The target is a YjbQ family protein from Thermoprotei: MVTLITLESCGKGVYDITPRILEIVEKSGKNDGVVVVSSLSPLTAIITIEYESRLLGDLLKLIDELPVKDPYLQISLFPRSIALPLVNGDLELGSFQQVALLDLNADKGERKVGVTIL

The starting nanobody, numbered sequentially along its chain: QVQLVESGGGLVQPGGRLRLSCAASGFTLKFMRVQWYRQSPGTERELVAAIASNGRSTDYGDSVKGRFTISRDNAKTTVYLEMNSLKPEDTATYYCSAHEGKDTYWGRGTQVTVSS

The two are predicted to dock like this:
């Protein structure tokens, strides 16, 4: 079963979706398994990263400095879906890492993310 | 109207203990990862501890491992930092922080002073 996250994007940026994922996990009653997180909107991807302003800024600068400026090509360098172990009700991430939506859309608007708990 | 509120700071002698609390005003910390940072005048903020929303995964800075314990209550709405075996080097303003989406929440901080 896929549970949908709808978030309002302010445009190009990185959006921490970990709290929304954990809410879904808690409501599912599952404590162990695999959580698959999928970006469902154009020009979006799912990444894991420490949600720290300098690192996030460096990521966006790195993307802006790519030799190719087409955002559809740029986003293809990042995963559309990731799978994370669920252990004791928590996502198994690196130290201090969060699950985030990378959004390369210039315009504000609605974005969709799918969460599948296996 | 929307802010984090730290409490529990104070003056304590070396070897003493304190318990800091972090709670949200105008929103809830449930489902949020919470971090404690500290900062002394003239230094950069130093990560002290972090806790996952469910309270099961924790991380600590090297300088506080074994002395500090981060935890959260059963409702997952208040986060605590238990500080044992306090040293003069732990003197700092302690801040809690959390984030969701693009929003980052900080408190105003609580002062901890370790002095004889």
């Amino acid at each position: 079963m896929v549970t949908l996250i709808t978030l309002e994007s302010c445009g190009k940026g990185v959006y921490d979706i970990t709290p929304r994922i954990l809410e879904i996990v808690e409501k599912s009653g599952k404590n162990d398994g695999v959580v698959v997180v999928s970006s469902l909107s154009p020009l979006t991807a799912i990444i894991t990263i420490e949600y720290e302003s300098r690192l996030l800024g460096d990521l966006l600068k790195l993307i802006d400095e790519l030799p190719v400026k087409d955002p559809y090509l740029q986003i293809s360098l990042f995963p559309r879906s990731i799978a994370l172990p669920l252990v004791n009700g928590d996502l198994e991430l690196g130290s201090f890492q969060q699950v985030a939506l990378l959004d390369l859309n210039a315009d504000k608007g609605e974005r969709k993310v799918g969460v599948t708990i296996l | 109207q929307v802010q984090l509120v730290e409490s529990g700071g104070g003056l304590v002698q070396p070897g003493g203990r304190l318990r800091l609390s972090c709670a949200a005003s105008g929103f809830t910390l449930k489902f949020m990862r919470v971090q404690w940072y500290r900062q002394s005048p003239g230094t950069e903020r130093e990560l002290v501890a972090a806790i996952a929303s469910n309270g099961r995964s924790t991380d600590y800075g090297d300088s506080v491992k074994g002395r500090f314990t981060i935890s959260r209550d059963n409702a997952k709405t208040t986060v605590y930092l238990e500080m044992n075996s306090l040293k003069p080097e732990d003197t700092a303003t302690y801040y809690c922080s959390a984030h969701e989406g693009k929003d980052t929440y900080w408190g105003r901080g609580t002062q901890v002073t370790v002095s004889s």

All structures and outcomes here are computed predictions, untested by experiment.

Is the binder's F31→V variant predicted to be an improvement or a regression over the starting design, the first reference? A large regression. F31 in CDR1 rests against the target's helical residues P19, L22, E23 and E26, while the variant finds no reliable pose. Valine is probably too small to span that patch.

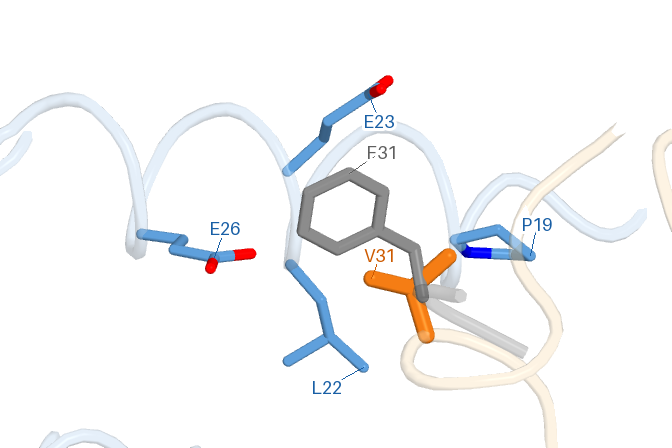
F31→V beside target P19, L22, E23 and E26, with the old side chain gray, the new one orange and target residues blue. Only one of the repeated predictions is pictured each time, with dashes for its possible hydrogen bonds; the discussion ignores those that don't recur across predictions.

Which direction does predicted binding move with R33→E and S57→N? Upward, and this variant becomes the reference. In CDR1, E33 still touches target F96 but gives up arginine's hydrogen bond to its backbone and contact with target Q98. In CDR2, N57 grazes F96, whereas serine hydrogen-bonds to target D90. Binder H99 also loses its packing against target D16. These contacts, mostly losses, do not explain the gain.

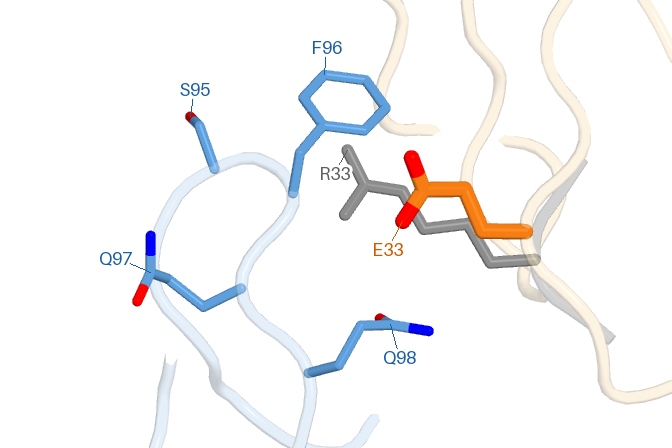
R33→E beside target S95, F96, Q97 and Q98.

Does S53→N weaken or strengthen modelled binding? It strengthens it, and the mutation joins the reference. Serine at this CDR2 position only brushes target L22. The longer asparagine sits against L22 and hydrogen-bonds to target Q98, while binder A52 gains contact with target F96. Extra reach and a polar tip seem to suit this spot.

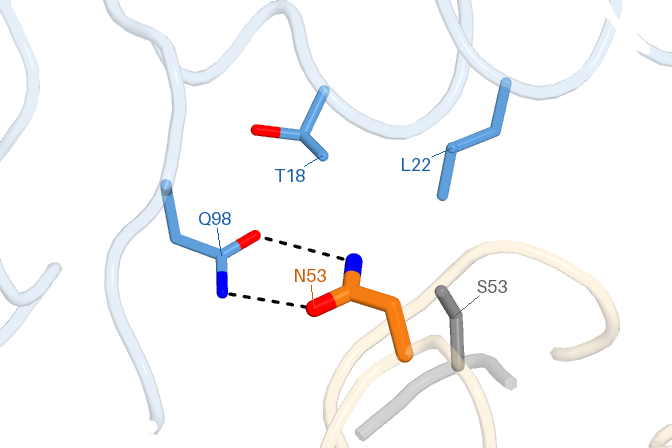
S53→N beside target T18, L22 and Q98.

In predicted binding, is R56→Y an improvement or a regression? A severe regression. R56 in CDR2 forms a salt bridge with target D90, which neutral tyrosine cannot replace. The variant has no convincing pose, suggesting that this charge pair helps anchor the loop.

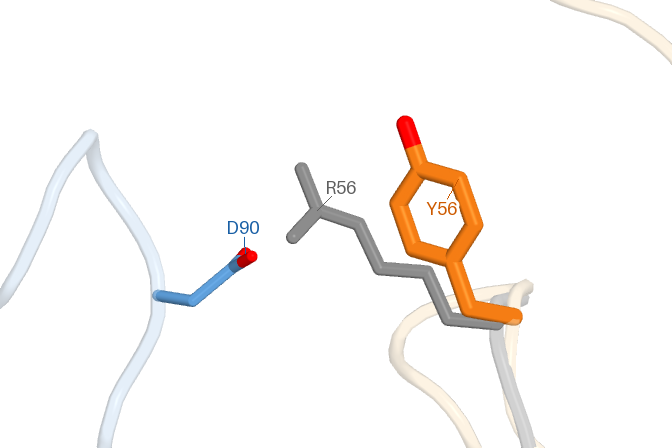
R56→Y near target D90, with the variant laid onto the reference pose.

Which way does computed binding move with I51→F and N53→Y? Sharply downward. In the reference's CDR2, I51 skims target F96 and N53 engages target L22 and Q98, but the variant cannot be placed with confidence. Either new ring might crowd the interface, and the trial does not separate them.

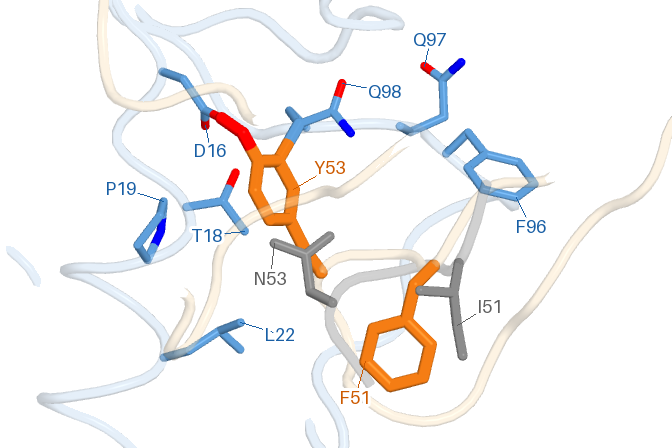
N53→Y and I51→F, with target residues including L22, F96 and Q98.

Do F31→Y and K102→N weaken or strengthen predicted binding? Neither; it holds steady, and the reference stays. Y31 keeps phenylalanine's helix contacts and adds a hydrogen bond to target E26. In CDR3, N102 remains against target Y15 but lacks lysine's hydrogen bond to the backbone of target K12. The preserved packing may matter more than either bond.

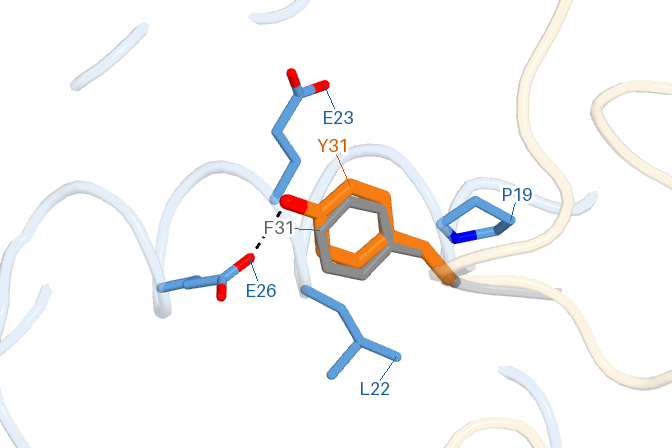
F31→Y beside target P19, L22, E23 and E26.

Is the variant with F31→V and N53→T expected to improve on the reference or fall behind it? It falls far behind. No dependable pose remains to preserve F31's helix contacts or N53's hydrogen bond to target Q98. F31→V is damaging alone in the first trial, so threonine's own effect is unknown.

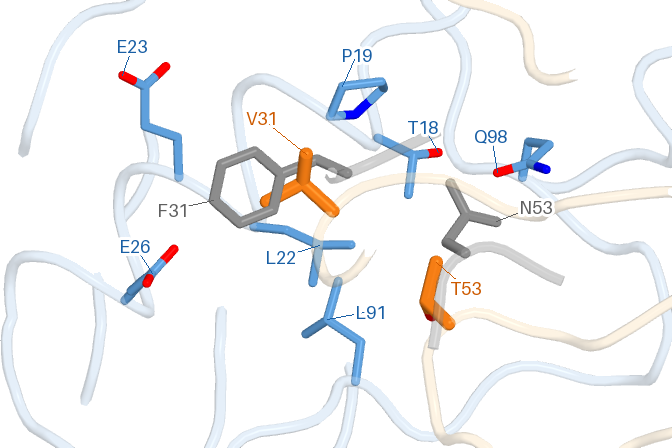
F31→V and N53→T, with target residues including P19, L22, E26 and Q98.

Which direction does modelled binding take with N57→L and G101→P? Steeply downward. In the reference, N57 lies against target F96, and the backbone of G101 in CDR3 hydrogen-bonds to target Y51 and the backbone of target D16. The variant has no settled pose. Proline lacks an amide hydrogen and restricts the backbone, so it could disrupt this pairing, though leucine may contribute too.

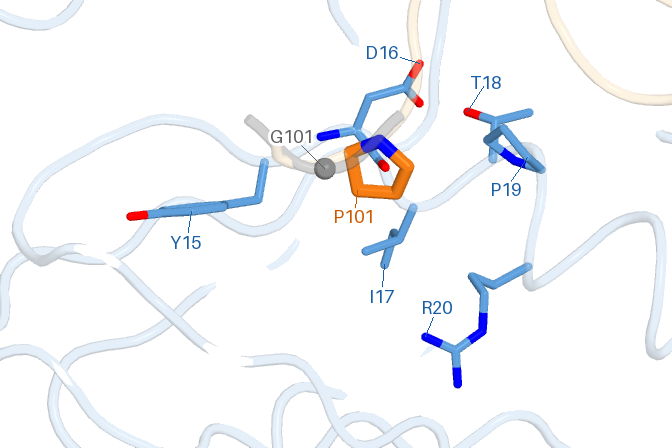
G101→P near target Y15, D16 and I17, with the variant laid onto the reference pose.

Does G101→F weaken or strengthen computed binding? It weakens it, so the reference stands. F101 keeps both backbone hydrogen bonds and adds contacts with target L7, E8 and Y15, while binder K102 reaches target C10. Those added contacts leave the decline unexplained.

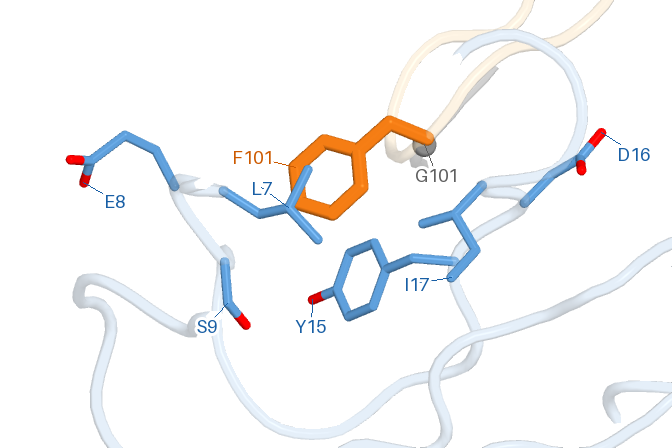
G101→F beside target L7, E8, Y15 and D16.

Are D59→E and G101→R a predicted improvement or regression? A major regression. D59 in CDR2 touches target F96 and G101 bonds to target D16 and Y51, whereas the variant's placement is uncertain. The longer glutamate might fit poorly, or arginine might be repelled by nearby target R20.

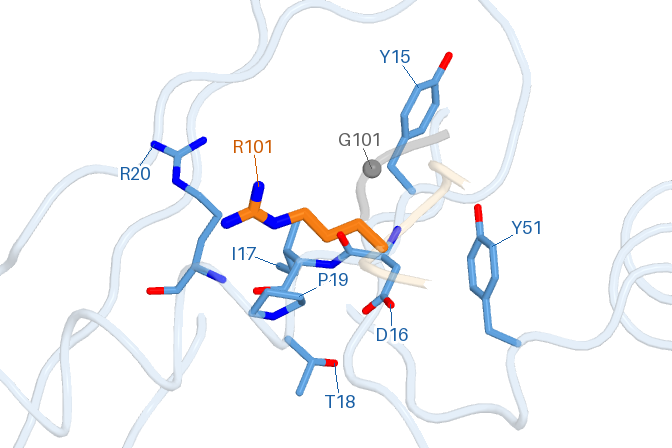
G101→R near target D16, R20 and Y51, with the variant laid onto the reference pose.

Where does predicted binding go with K30→H and I51→F? Far downward. K30 in CDR1 makes a salt bridge with target E26, which the shorter, mostly neutral histidine is unlikely to keep, and no trustworthy pose emerges. However, I51→F, beside target F96, also appears in an earlier steep loss, so either mutation could be responsible.

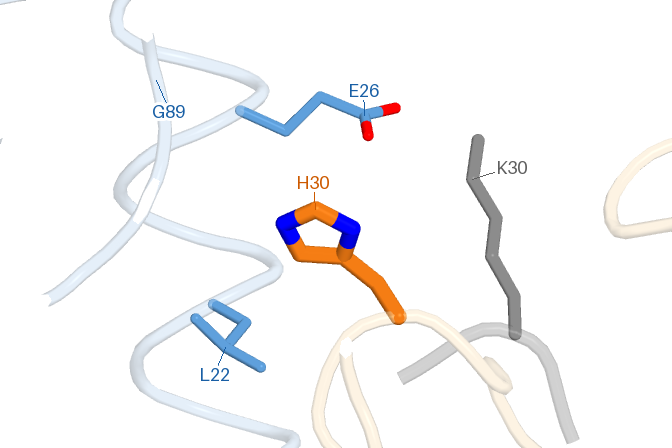
K30→H near target L22, E26 and G89, with the variant laid onto the reference pose.

Do A52→R, H99→F and E100→D weaken or strengthen modelled binding? They weaken it greatly. The binder adopts a different pose, with CDR2 position 52 leaving target F96 for Q98 and a hydrogen bond to the backbone of Y51. In CDR3, F99 touches target Y51 and L56 but lacks histidine's hydrogen bond to target D16. D100 only grazes target Y15, whereas glutamate rests on target P19. No single mutation can be blamed.

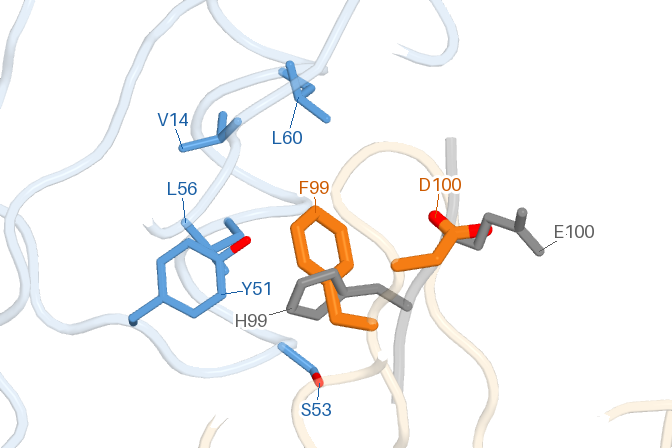
H99→F and E100→D near target V14, Y51 and L56, with the reference binder laid onto the new pose.

Is the variant with R56→Y and E100→R a step forward or back in predicted binding? A long step back. It removes the salt bridge to target D90, replaces the glutamate lying against target P19, and yields no credible pose. R56→Y alone causes a severe loss, so the trial says little about arginine at 100.

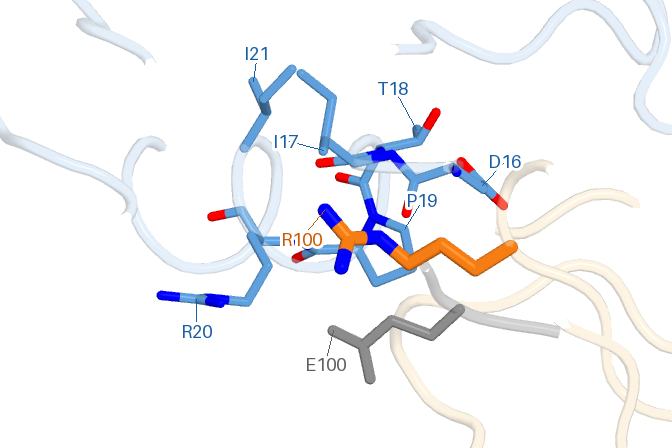
E100→R near target T18, P19 and R20, with the variant laid onto the reference pose.

Which direction does computed binding move with F31→Y alone? Nowhere; it stays about level, and the reference keeps phenylalanine. Tyrosine covers the same target residues, P19, L22, E23 and E26, and its extra hydrogen bond to E26 brings no evident benefit. The aromatic ring appears to be what counts.

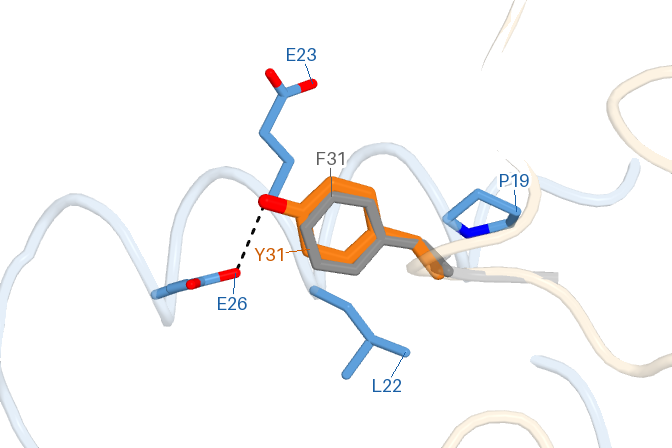
F31→Y against target P19, L22, E23 and E26.

Do M32→F, G101→F and K102→N weaken or strengthen predicted binding? They strengthen it, and all three enter the reference. F32 in CDR1 touches target P19, as methionine does. F101 keeps its backbone bonds and now lies against target I5, L7, I17 and R20, while binder E100 gains a salt bridge with R20. N102 stays on target Y15 but loses the bond to target K12. Since G101→F alone is harmful, its companions may help the ring settle on this more hydrophobic patch, but the credit belongs to the combination.

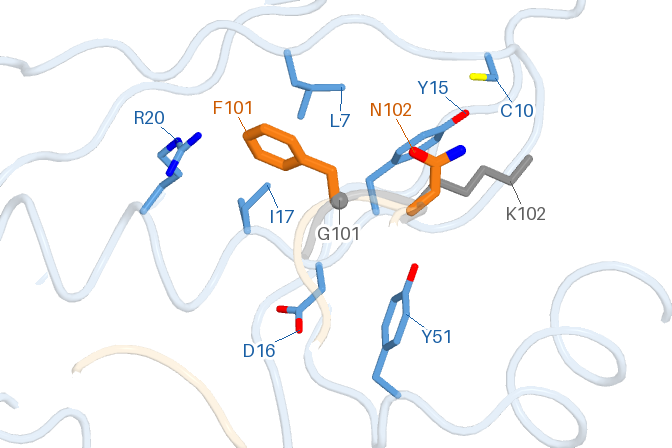
G101→F and K102→N, with target residues including L7, Y15, I17 and R20.

In modelled binding, are A50→F and N53→A an improvement or a regression? A large regression. In the reference's CDR2, A50 sits against target F96 and N53 engages target L22 and Q98, while the variant lacks a well-defined pose. Phenylalanine may collide with F96, and alanine cannot supply the hydrogen bond to Q98, but their effects are not separated.

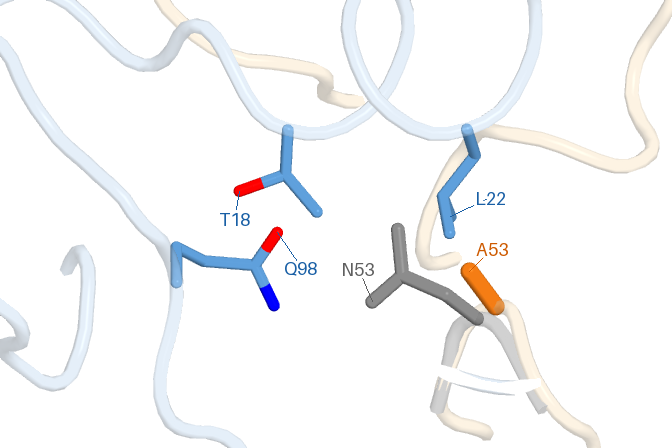
N53→A near target T18, L22 and Q98, with the variant laid onto the reference pose.

The best design overall, predicted to bind far better than the start, carries M32→F, R33→E, S53→N, S57→N, G101→F and K102→N: QVQLVESGGGLVQPGGRLRLSCAASGFTLKFFEVQWYRQSPGTERELVAAIANNGRNTDYGDSVKGRFTISRDNAKTTVYLEMNSLKPEDTATYYCSAHEFNDTYWGRGTQVTVSS

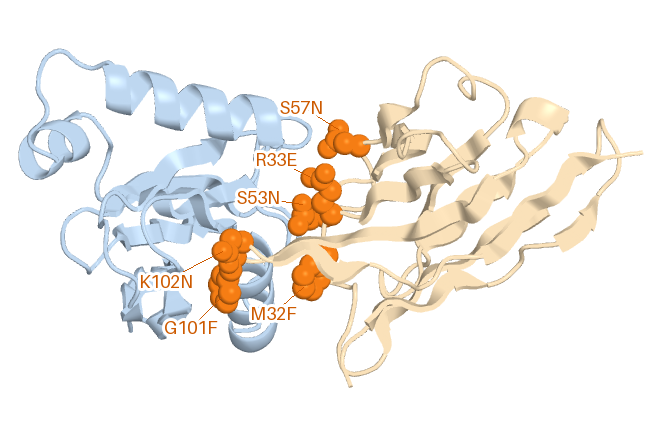
The whole final complex, with the target pale blue, the binder pale orange and side chains that differ from the start as orange spheres.

What does this target want from a binder? The predictions favor an aromatic ring at binder position 31, phenylalanine or tyrosine, across the target helix from P19 to E26. They also favor asparagine at 53 to reach target L22 and Q98, and arginine at 56 to pair with target D90. Lysine at 30, opposite target E26, and small residues at 50 and 52, beside target F96, look worth keeping, though that evidence comes from combined mutations. Binder E33 and N57, also touching F96, are favored as a pair.

In CDR3, the predictions favor keeping H99's hydrogen bond to target D16, the backbone bonds from position 101 to target D16 and Y51, and glutamate at 100 near target R20. Phenylalanine at 101 is favored only in the company of F32 and N102. They argue against valine at 31 and tyrosine at 56 and, less certainly, against added bulk at 50 through 52, replacing N53, and proline or arginine at 101.